User: What surface does this nanobody cover on its target, a BON domain-containing protein from Blastopirellula?

Target: MNAISTELEIMAGEDRRASSDAILTTAARQLLDASGRAELSRLYCAACDGEVVLCGTVPTDTLKLSAVRLVSRLTSVRRVSDFIEVAH

Starting nanobody: QVQLQESGGGLVQPGGSLRLSCAASGGTISDYTMSWVRQAPGEGREWVSSIFPRRNIKFYADSVKGRFTIARDNVKNTLYLLMDSLKSDDTAVYYCAKPKSDGRYSSKYHWGQGTQVTVSS

Modelled complex:
Amino acid sequence: MNAISTELEIMAGEDRRASSDAILTTAARQLLDASGRAELSRLYCAACDGEVVLCGTVPTDTLKLSAVRLVSRLTSVRRVSDFIEVAH
Amino acid sequence: QVQLQESGGGLVQPGGSLRLSCAASGGTISDYTMSWVRQAPGEGREWVSSIFPRRNIKFYADSVKGRFTIARDNVKNTLYLLMDSLKSDDTAVYYCAKPKSDGRYSSKYHWGQGTQVTVSS
């Protein structure tokens, strides 16, 4: 049985994807924090395989769109999933 | 057109547990980020948890971290929320949500009818 070799290859692939996910999450977090808007700093974001999910609450549609536009400009973002609620 | 049916809600005491289910029909959930949201009476909807497609990468609102677990069974086309250590603040209608679009941007979602969770002593 040669499962050890296959397991190491799977773990190495997962490590590379986890590093890319962490880099993208950090970049998205930094953009939201650097926006100068506390409402965007309070948003949760996470990334996996080029998809960024944004969650939380903002008071206006304009802020919701701003958050989406900011993270959409990152080079490695392939998709933004917006679960942001607008609470007027 | 996908339909989502939540179930598993009920009345429990503080500290109790519940397992919510969201059965999907008319479309698969395996390729989408799926979410649970909740709405307490008189409140807006609050995001609870999400799970990414294809991998078991999960994330949670701070208010439920360590107490709730999101899971997905792609064979049964069903999303789950295991809720432990329930508190009165968890009282709400719980909805599952699936993106309407599989393009680069999704902000509109299919929702189920919701399932009521009531935590009271």
């Amino acid at each position: 049985m040669n499962a050890i070799s296959t397991e190491l290859e799977i773990m190495a692939g997962e490590d590379r994807r986890a590093s890319s996910d962490a880099i993208l999450t950090t970049a998205a977090r930094q953009l939201l924090d650097a926006s100068g808007r506390a409402e965007l700093s309070r948003l949760y974001c996470a990334a996996c395989d080029g998809e960024v999910v944004l969650c939380g609450t903002v008071p206006t549609d304009t802020l919701k769109l701003s958050a989406v536009r900011l993270v959409s400009r990152l080079t490695s973002v392939r998709r933004v999933s917006d679960f942001i609620e607008v609470a007027h | 057109q996908v339909q989502l049916q939540e179930s598993g809600g009920g009345l429990v005491q503080p500290g109790g547990s519940l397992r919510l289910s969201c059965a999907a029909s008319g479309g698969t959930i395996s390729d989408y980020t799926m979410s649970w949201v909740r709405q307490a009476p008189g409140e807006g909807r609050e995001w609870v948890s999400s799970i990414f497609p294809r991998r078991n990468i999960k994330f949670y609102a701070d208010s439920v971290k360590g107490r709730f677990t999101i899971a997905r069974d792609n064979v049964k086309n069903t999303l789950y929320l295991l809720m432990d250590s329930l508190k009165s603040d968890d009282t709400a209608v719980y909805y599952c949500a699936k993106p309407k679009s599989d393009g680069r941007y999704s902000s509109k979602y299919h929702w189920g009818q919701g399932t009521q969770v009531t935590v009271s002593s």

Reply: Mainly a face of beta strands, including target Y44, V53 and F83, and its edge, where the binder's CDR3 loop pairs backbones with V80 and D82. Numbering is sequential along each chain. All structures and outcomes here are computed, not measured.

User: Binder P53 grazes target E51, and F59 rests against Y44 and A46. Does binding go down after P53Y+F59R?

Reply: Yes, predicted binding falls. Y53 makes little contact, while R59 forms a salt bridge with target D21 and bonds to A47's backbone. These may not repay the lost aromatic packing.

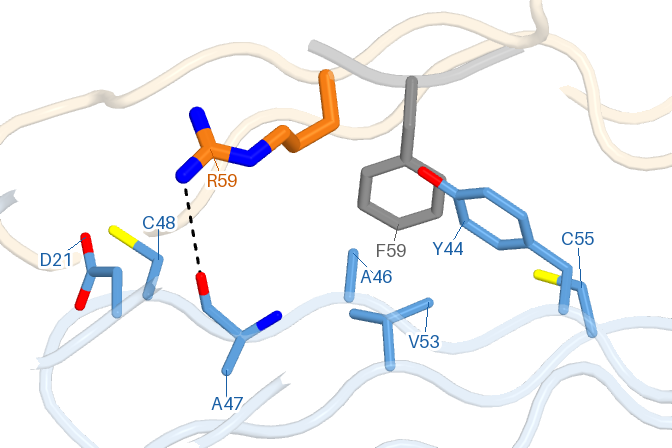
F59R is shown near target D21, Y44 and A46, with the old side chain gray, the new one orange and target residues blue. Each close-up shows one of several predicted models, with close polar atoms joined by dashes; the discussion ignores those that don't recur across predictions.

User: Binder F52 covers target A46–C48, E51 and V53; R55 meets R17, D21 and D49; D102 bonds with R79. Does F52M+R55Y+D102W weaken or strengthen association?

Reply: Neither, as modelled, so the starting design stays. M52 retains most of the packing, Y55 hydrogen-bonds to target D21, and W102 finds no steady partner. Gains and losses may cancel.

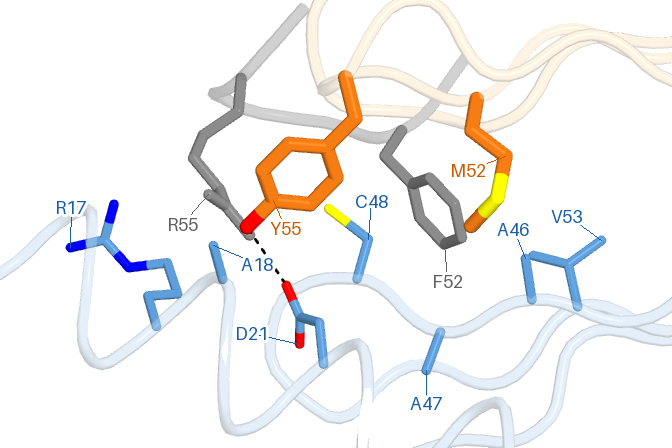
F52M+R55Y is shown near target D21, C48 and V53.

User: Binder S50 brushes target V53 and F83, F52 covers that same patch, and Y109 contacts D82 and F83. What does S50G+F52P+Y109S do to the complex?

Reply: It is predicted to weaken greatly, with no reliable binding arrangement. Removing two aromatic rings, or distorting CDR2 with glycine and proline, could be responsible.

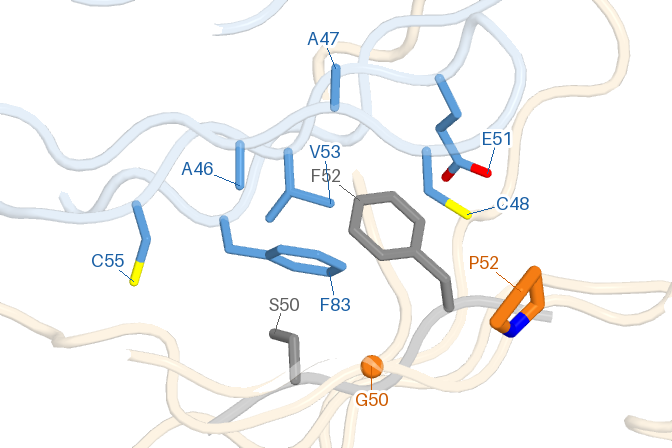
S50G+F52P is shown with target C48, V53 and F83.

User: Binder I57 leans on target C48, and S106 pairs backbones with V80 and D82. Does binding drop after I57T+S106T?

Reply: No, predicted binding rises sharply, making this the running best. T57 only skims target C48, while T106 keeps the pairing and adds contact with S81. Threonine's preference for strands may help, but neither mutation is tested alone.

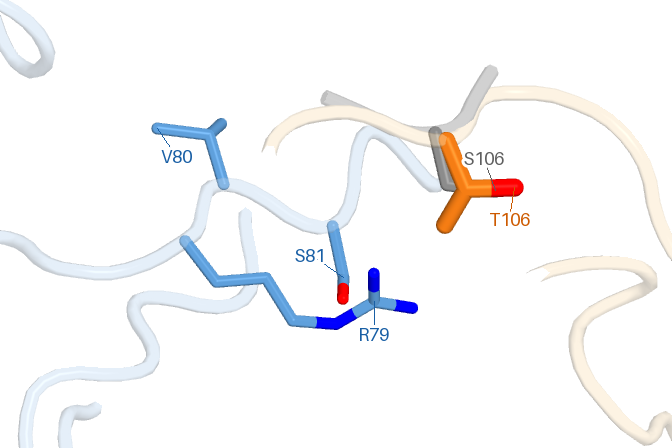
S106T is shown beside target R79, V80 and S81.

User: Binder G103 bonds with target R79, T106 lines V80–D82, and S107 touches D82. Does G103D+T106F+S107D weaken or strengthen association?

Reply: It greatly weakens the modelled association. F106 preserves the pairing, but both aspartates make scant contact. Position 103 may need glycine's flexibility, and target D82 may repel binder D107.

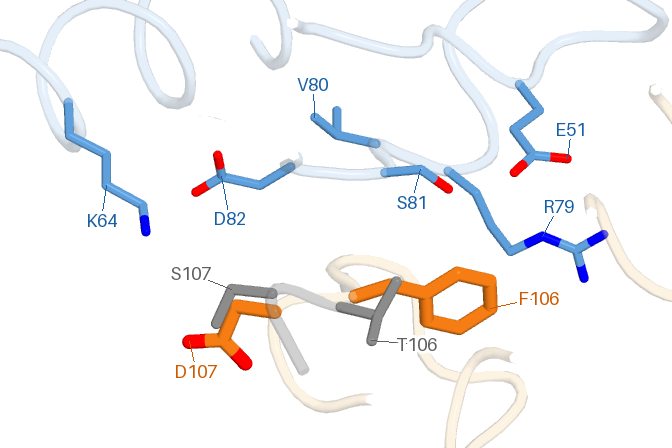
T106F+S107D is shown near target R79, S81 and D82.

User: Binder T106 touches target S81, while Y109 lies against D82 and F83. How does T106E+Y109N affect the complex?

Reply: Its computed strength falls steeply. The bonds to target V80 and D82 survive, but these positions stop packing against S81 and D82, suggesting that hydrogen bonds alone are insufficient.

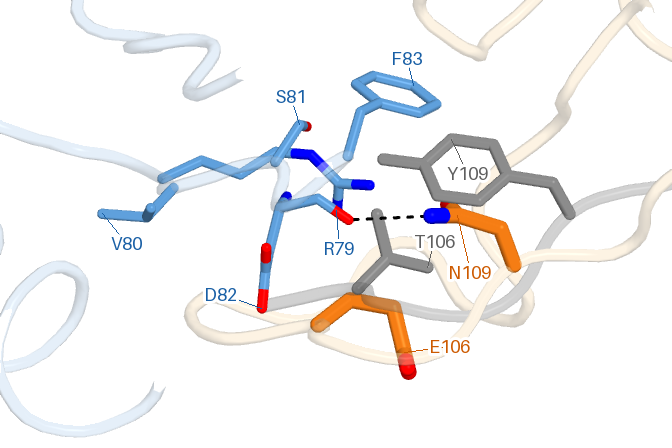
T106E+Y109N is shown along target S81, D82 and F83.

User: Binder T33 bonds to target E51, F52 covers the C48 patch, and Y105 contacts V68, V80 and D82. Does binding go down after T33Y+F52R+Y105I?

Reply: No, predicted binding goes up, and this mutant becomes the running best. The binder shifts: Y33 lies against target E51 and R79, R52 forms a salt bridge with D49 despite nearby R78, and I105 keeps only the valine contacts. The new interactions may outweigh those lost.

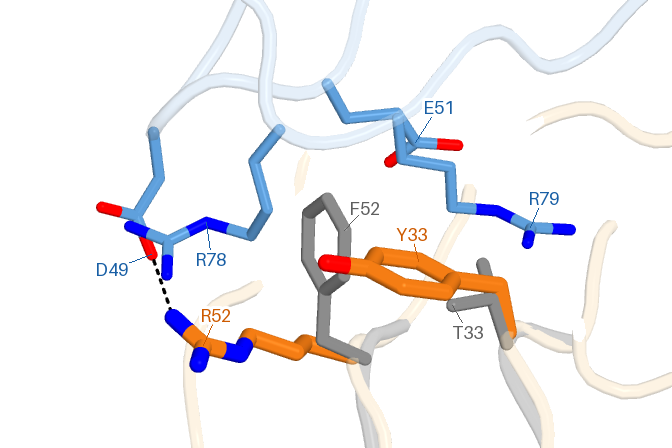
T33Y+F52R is shown near target D49, E51, R78 and R79, with the old binder laid onto the new pose.

User: Binder R52 pairs with target D49, T106 bonds to R79, V80 and D82, and Y109 holds D82 and F83. Does R52Y+T106Y+Y109M weaken or strengthen association?

Reply: It is predicted to weaken it greatly. In a shifted pose, Y52 meets target C48, Y106 touches L65, and M109 retains only F83. Losing the strand pairing at 106 and the salt bridge probably contributes.

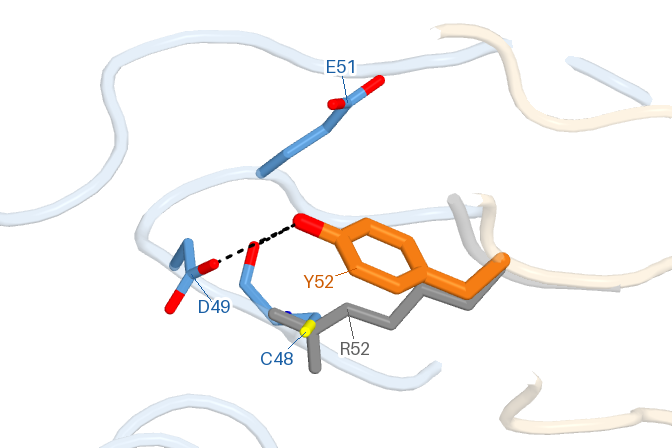
R52Y is shown near target C48, D49 and E51, with the old binder laid onto the new pose.

User: With binder R52 still at target D49 and Y109 bonded to D82's backbone, what does R52K+Y109F do?

Reply: It weakens the modelled complex. K52 keeps the salt bridge and F109 the packing, but phenylalanine lacks the hydroxyl for that backbone bond, a plausible cause.

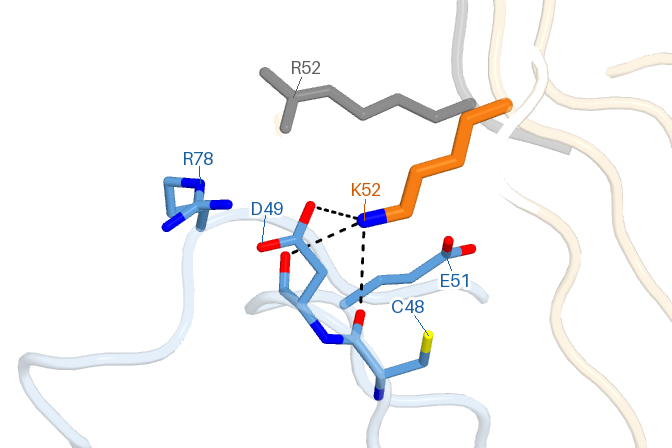
R52K is shown near target C48, D49 and R78.

User: Binder R52 sits by target D49 and R78, and I105 touches V68 and V80. Does binding fall after R52Q+I105Y?

Reply: No, predicted binding improves, giving a new running best. Q52 hydrogen-bonds to target E51 and C48's backbone, while Y105 regains its bond to D82. Less positive charge beside target R78 may also help.

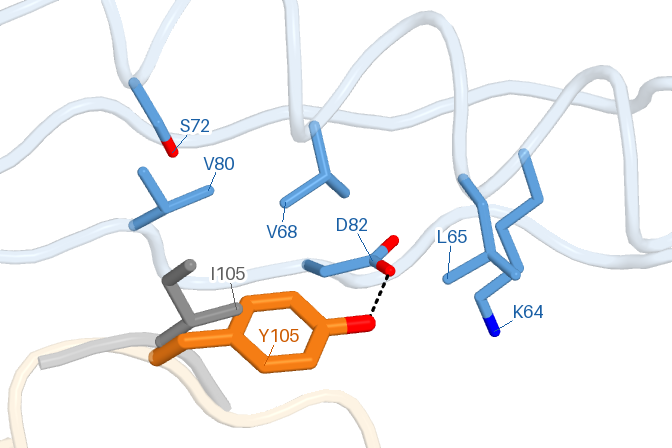
I105Y is shown among target V68, V80 and D82.

User: Binder Y33 rests on target E51 and R79, Q52 bonds to C48 and E51, and R54 lies near R78. Does Y33T+Q52N+R54S weaken or strengthen association?

Reply: It weakens the computed association. T33 and N52 hardly reach the target, and S54 has no steady partner. The shorter side chains seem to sacrifice more than reduced repulsion returns.

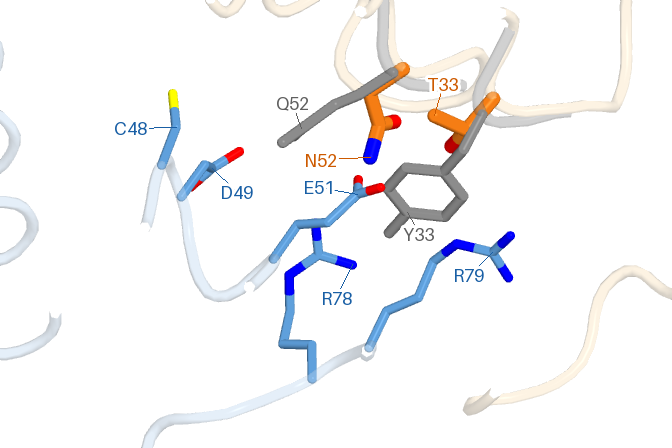
Y33T+Q52N is shown near target E51, R78 and R79.

User: Binder K58 grazes target C48, P99 grazes R79, and G103 has a backbone bond with R79. What does K58E+P99N+G103K do to the complex?

Reply: Its predicted strength drops sharply. E58 has no stable contact, N99 makes little, and K103 keeps the bond. Binder Q52 and T57 lose bonds to target E51 and D49, perhaps through altered loop shapes.

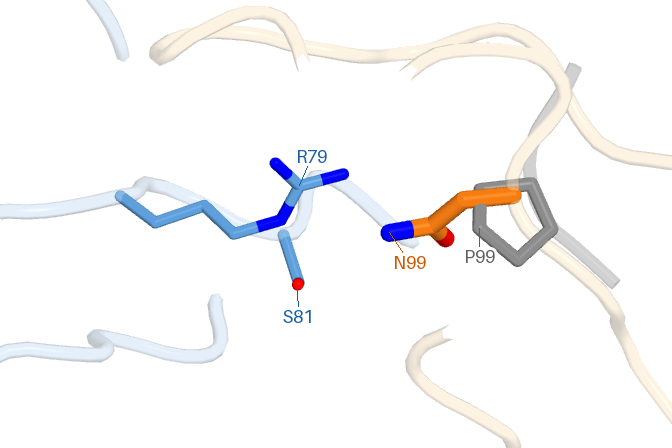
P99N is shown beside target R79 and S81.

User: Binder A97 brushes target F83, and Y109 holds D82 and F83. Does binding go down after A97I+Y109L?

Reply: Yes, predicted binding falls greatly, and no dependable pose emerges. Crowding near target F83 and the loss of tyrosine's hydrogen bond are possible reasons.

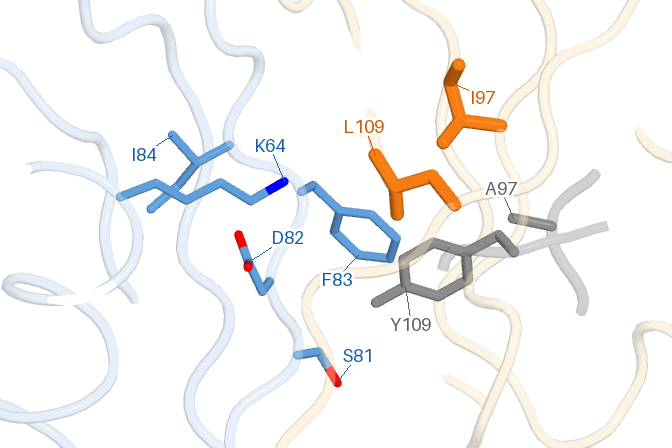
A97I+Y109L is shown with target D82 and F83.

User: Binder P99 skims target R79, and S101 makes a backbone bond with it. Does P99L+S101Q weaken or strengthen association?

Reply: It is expected to weaken it severely. There is no trustworthy pose whose contacts could explain this, though proline may help shape CDR3.

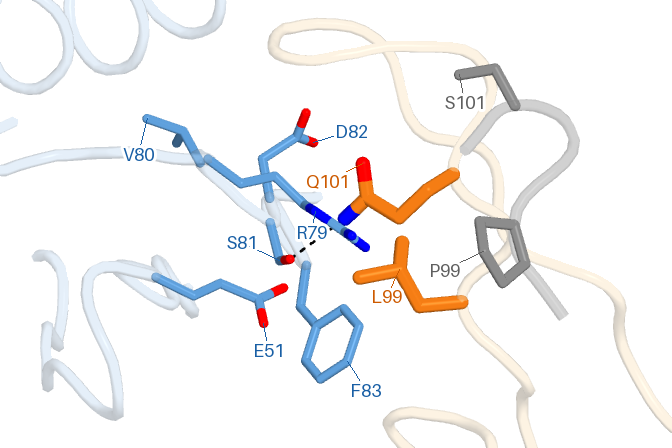
P99L+S101Q is shown with target R79 and S81.

User: Binder S50 grazes target E51, Q52 bonds to C48 and E51, and Y105 contacts V68, V80 and D82. What does S50I+Q52R+Y105I do?

Reply: It greatly weakens the modelled complex. R52 returns to target D49, I105 touches only V68, and I50 adds little contact. This undoes an earlier favorable pair, and bulk at 50 may add to the cost.

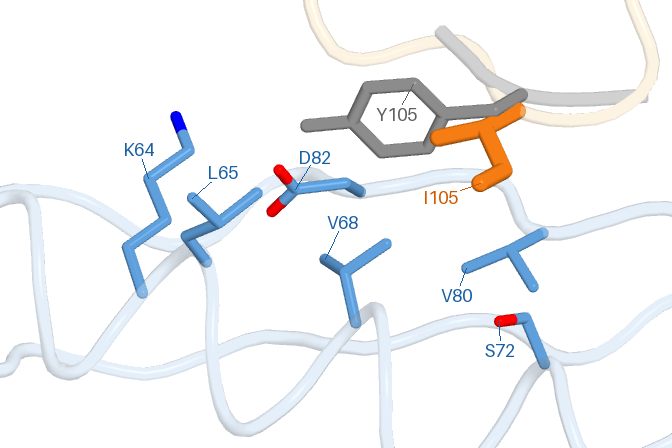
Y105I is shown among target V68, V80 and D82.

User: Binder T106 touches target R79 and pairs with V80 and D82, while K108 has no steady partner. Does binding drop after T106S+K108S?

Reply: No, predicted binding stays about level, and the running best stands. S106 loses the packing but keeps the pairing, suggesting that threonine's methyl group is dispensable in this setting.

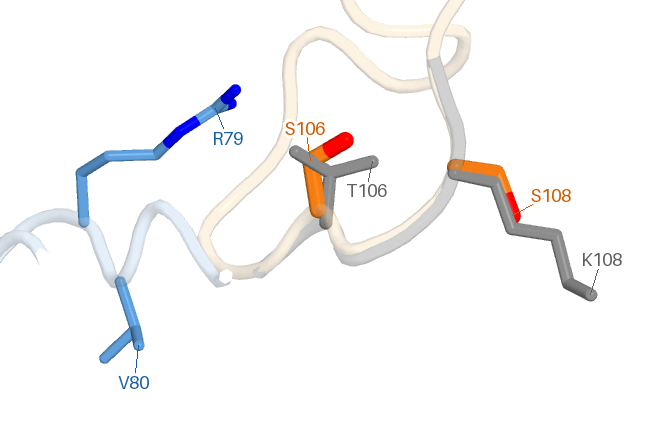
T106S+K108S is shown with target R79 and V80.

User: Which design is best overall?

Reply: The one carrying T33Y+F52Q+I57T+S106T, with a confidently modelled interface and far better predicted binding than the start.

Final nanobody: QVQLQESGGGLVQPGGSLRLSCAASGGTISDYYMSWVRQAPGEGREWVSSIQPRRNTKFYADSVKGRFTIARDNVKNTLYLLMDSLKSDDTAVYYCAKPKSDGRYTSKYHWGQGTQVTVSS

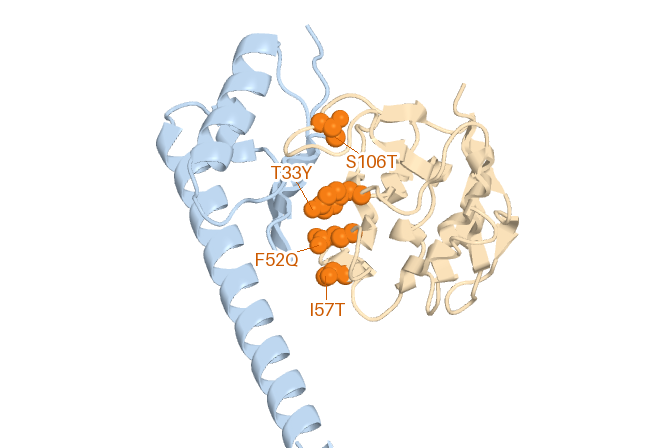
The final complex is shown with the target pale blue, the binder pale orange and side chains that differ from the start as orange spheres.

User: What does this target want from a binder?

Reply: The predictions favor a CDR3 whose backbone at 104 and 106 pairs with target V80 and D82, with small threonine or serine at 106. Tyrosines at binder 105 and 109 combine packing with hydrogen bonds to target D82. Binder W47 and F59 cover the strand face with aromatic rings, V37 and W111 meet target F83, and R45 pairs with target E85. Around target D49 and E51, the favored binder residues are tyrosine at 33, glutamine at 52 and threonine at 57, all uncharged but polar.

Because the mutations come in groups, individual preferences remain inferences. The predictions argue against replacing binder Y109, P99 or G103, placing large or acidic residues at 106, putting an acid beside target D82, or shortening binder 33 and 52 together.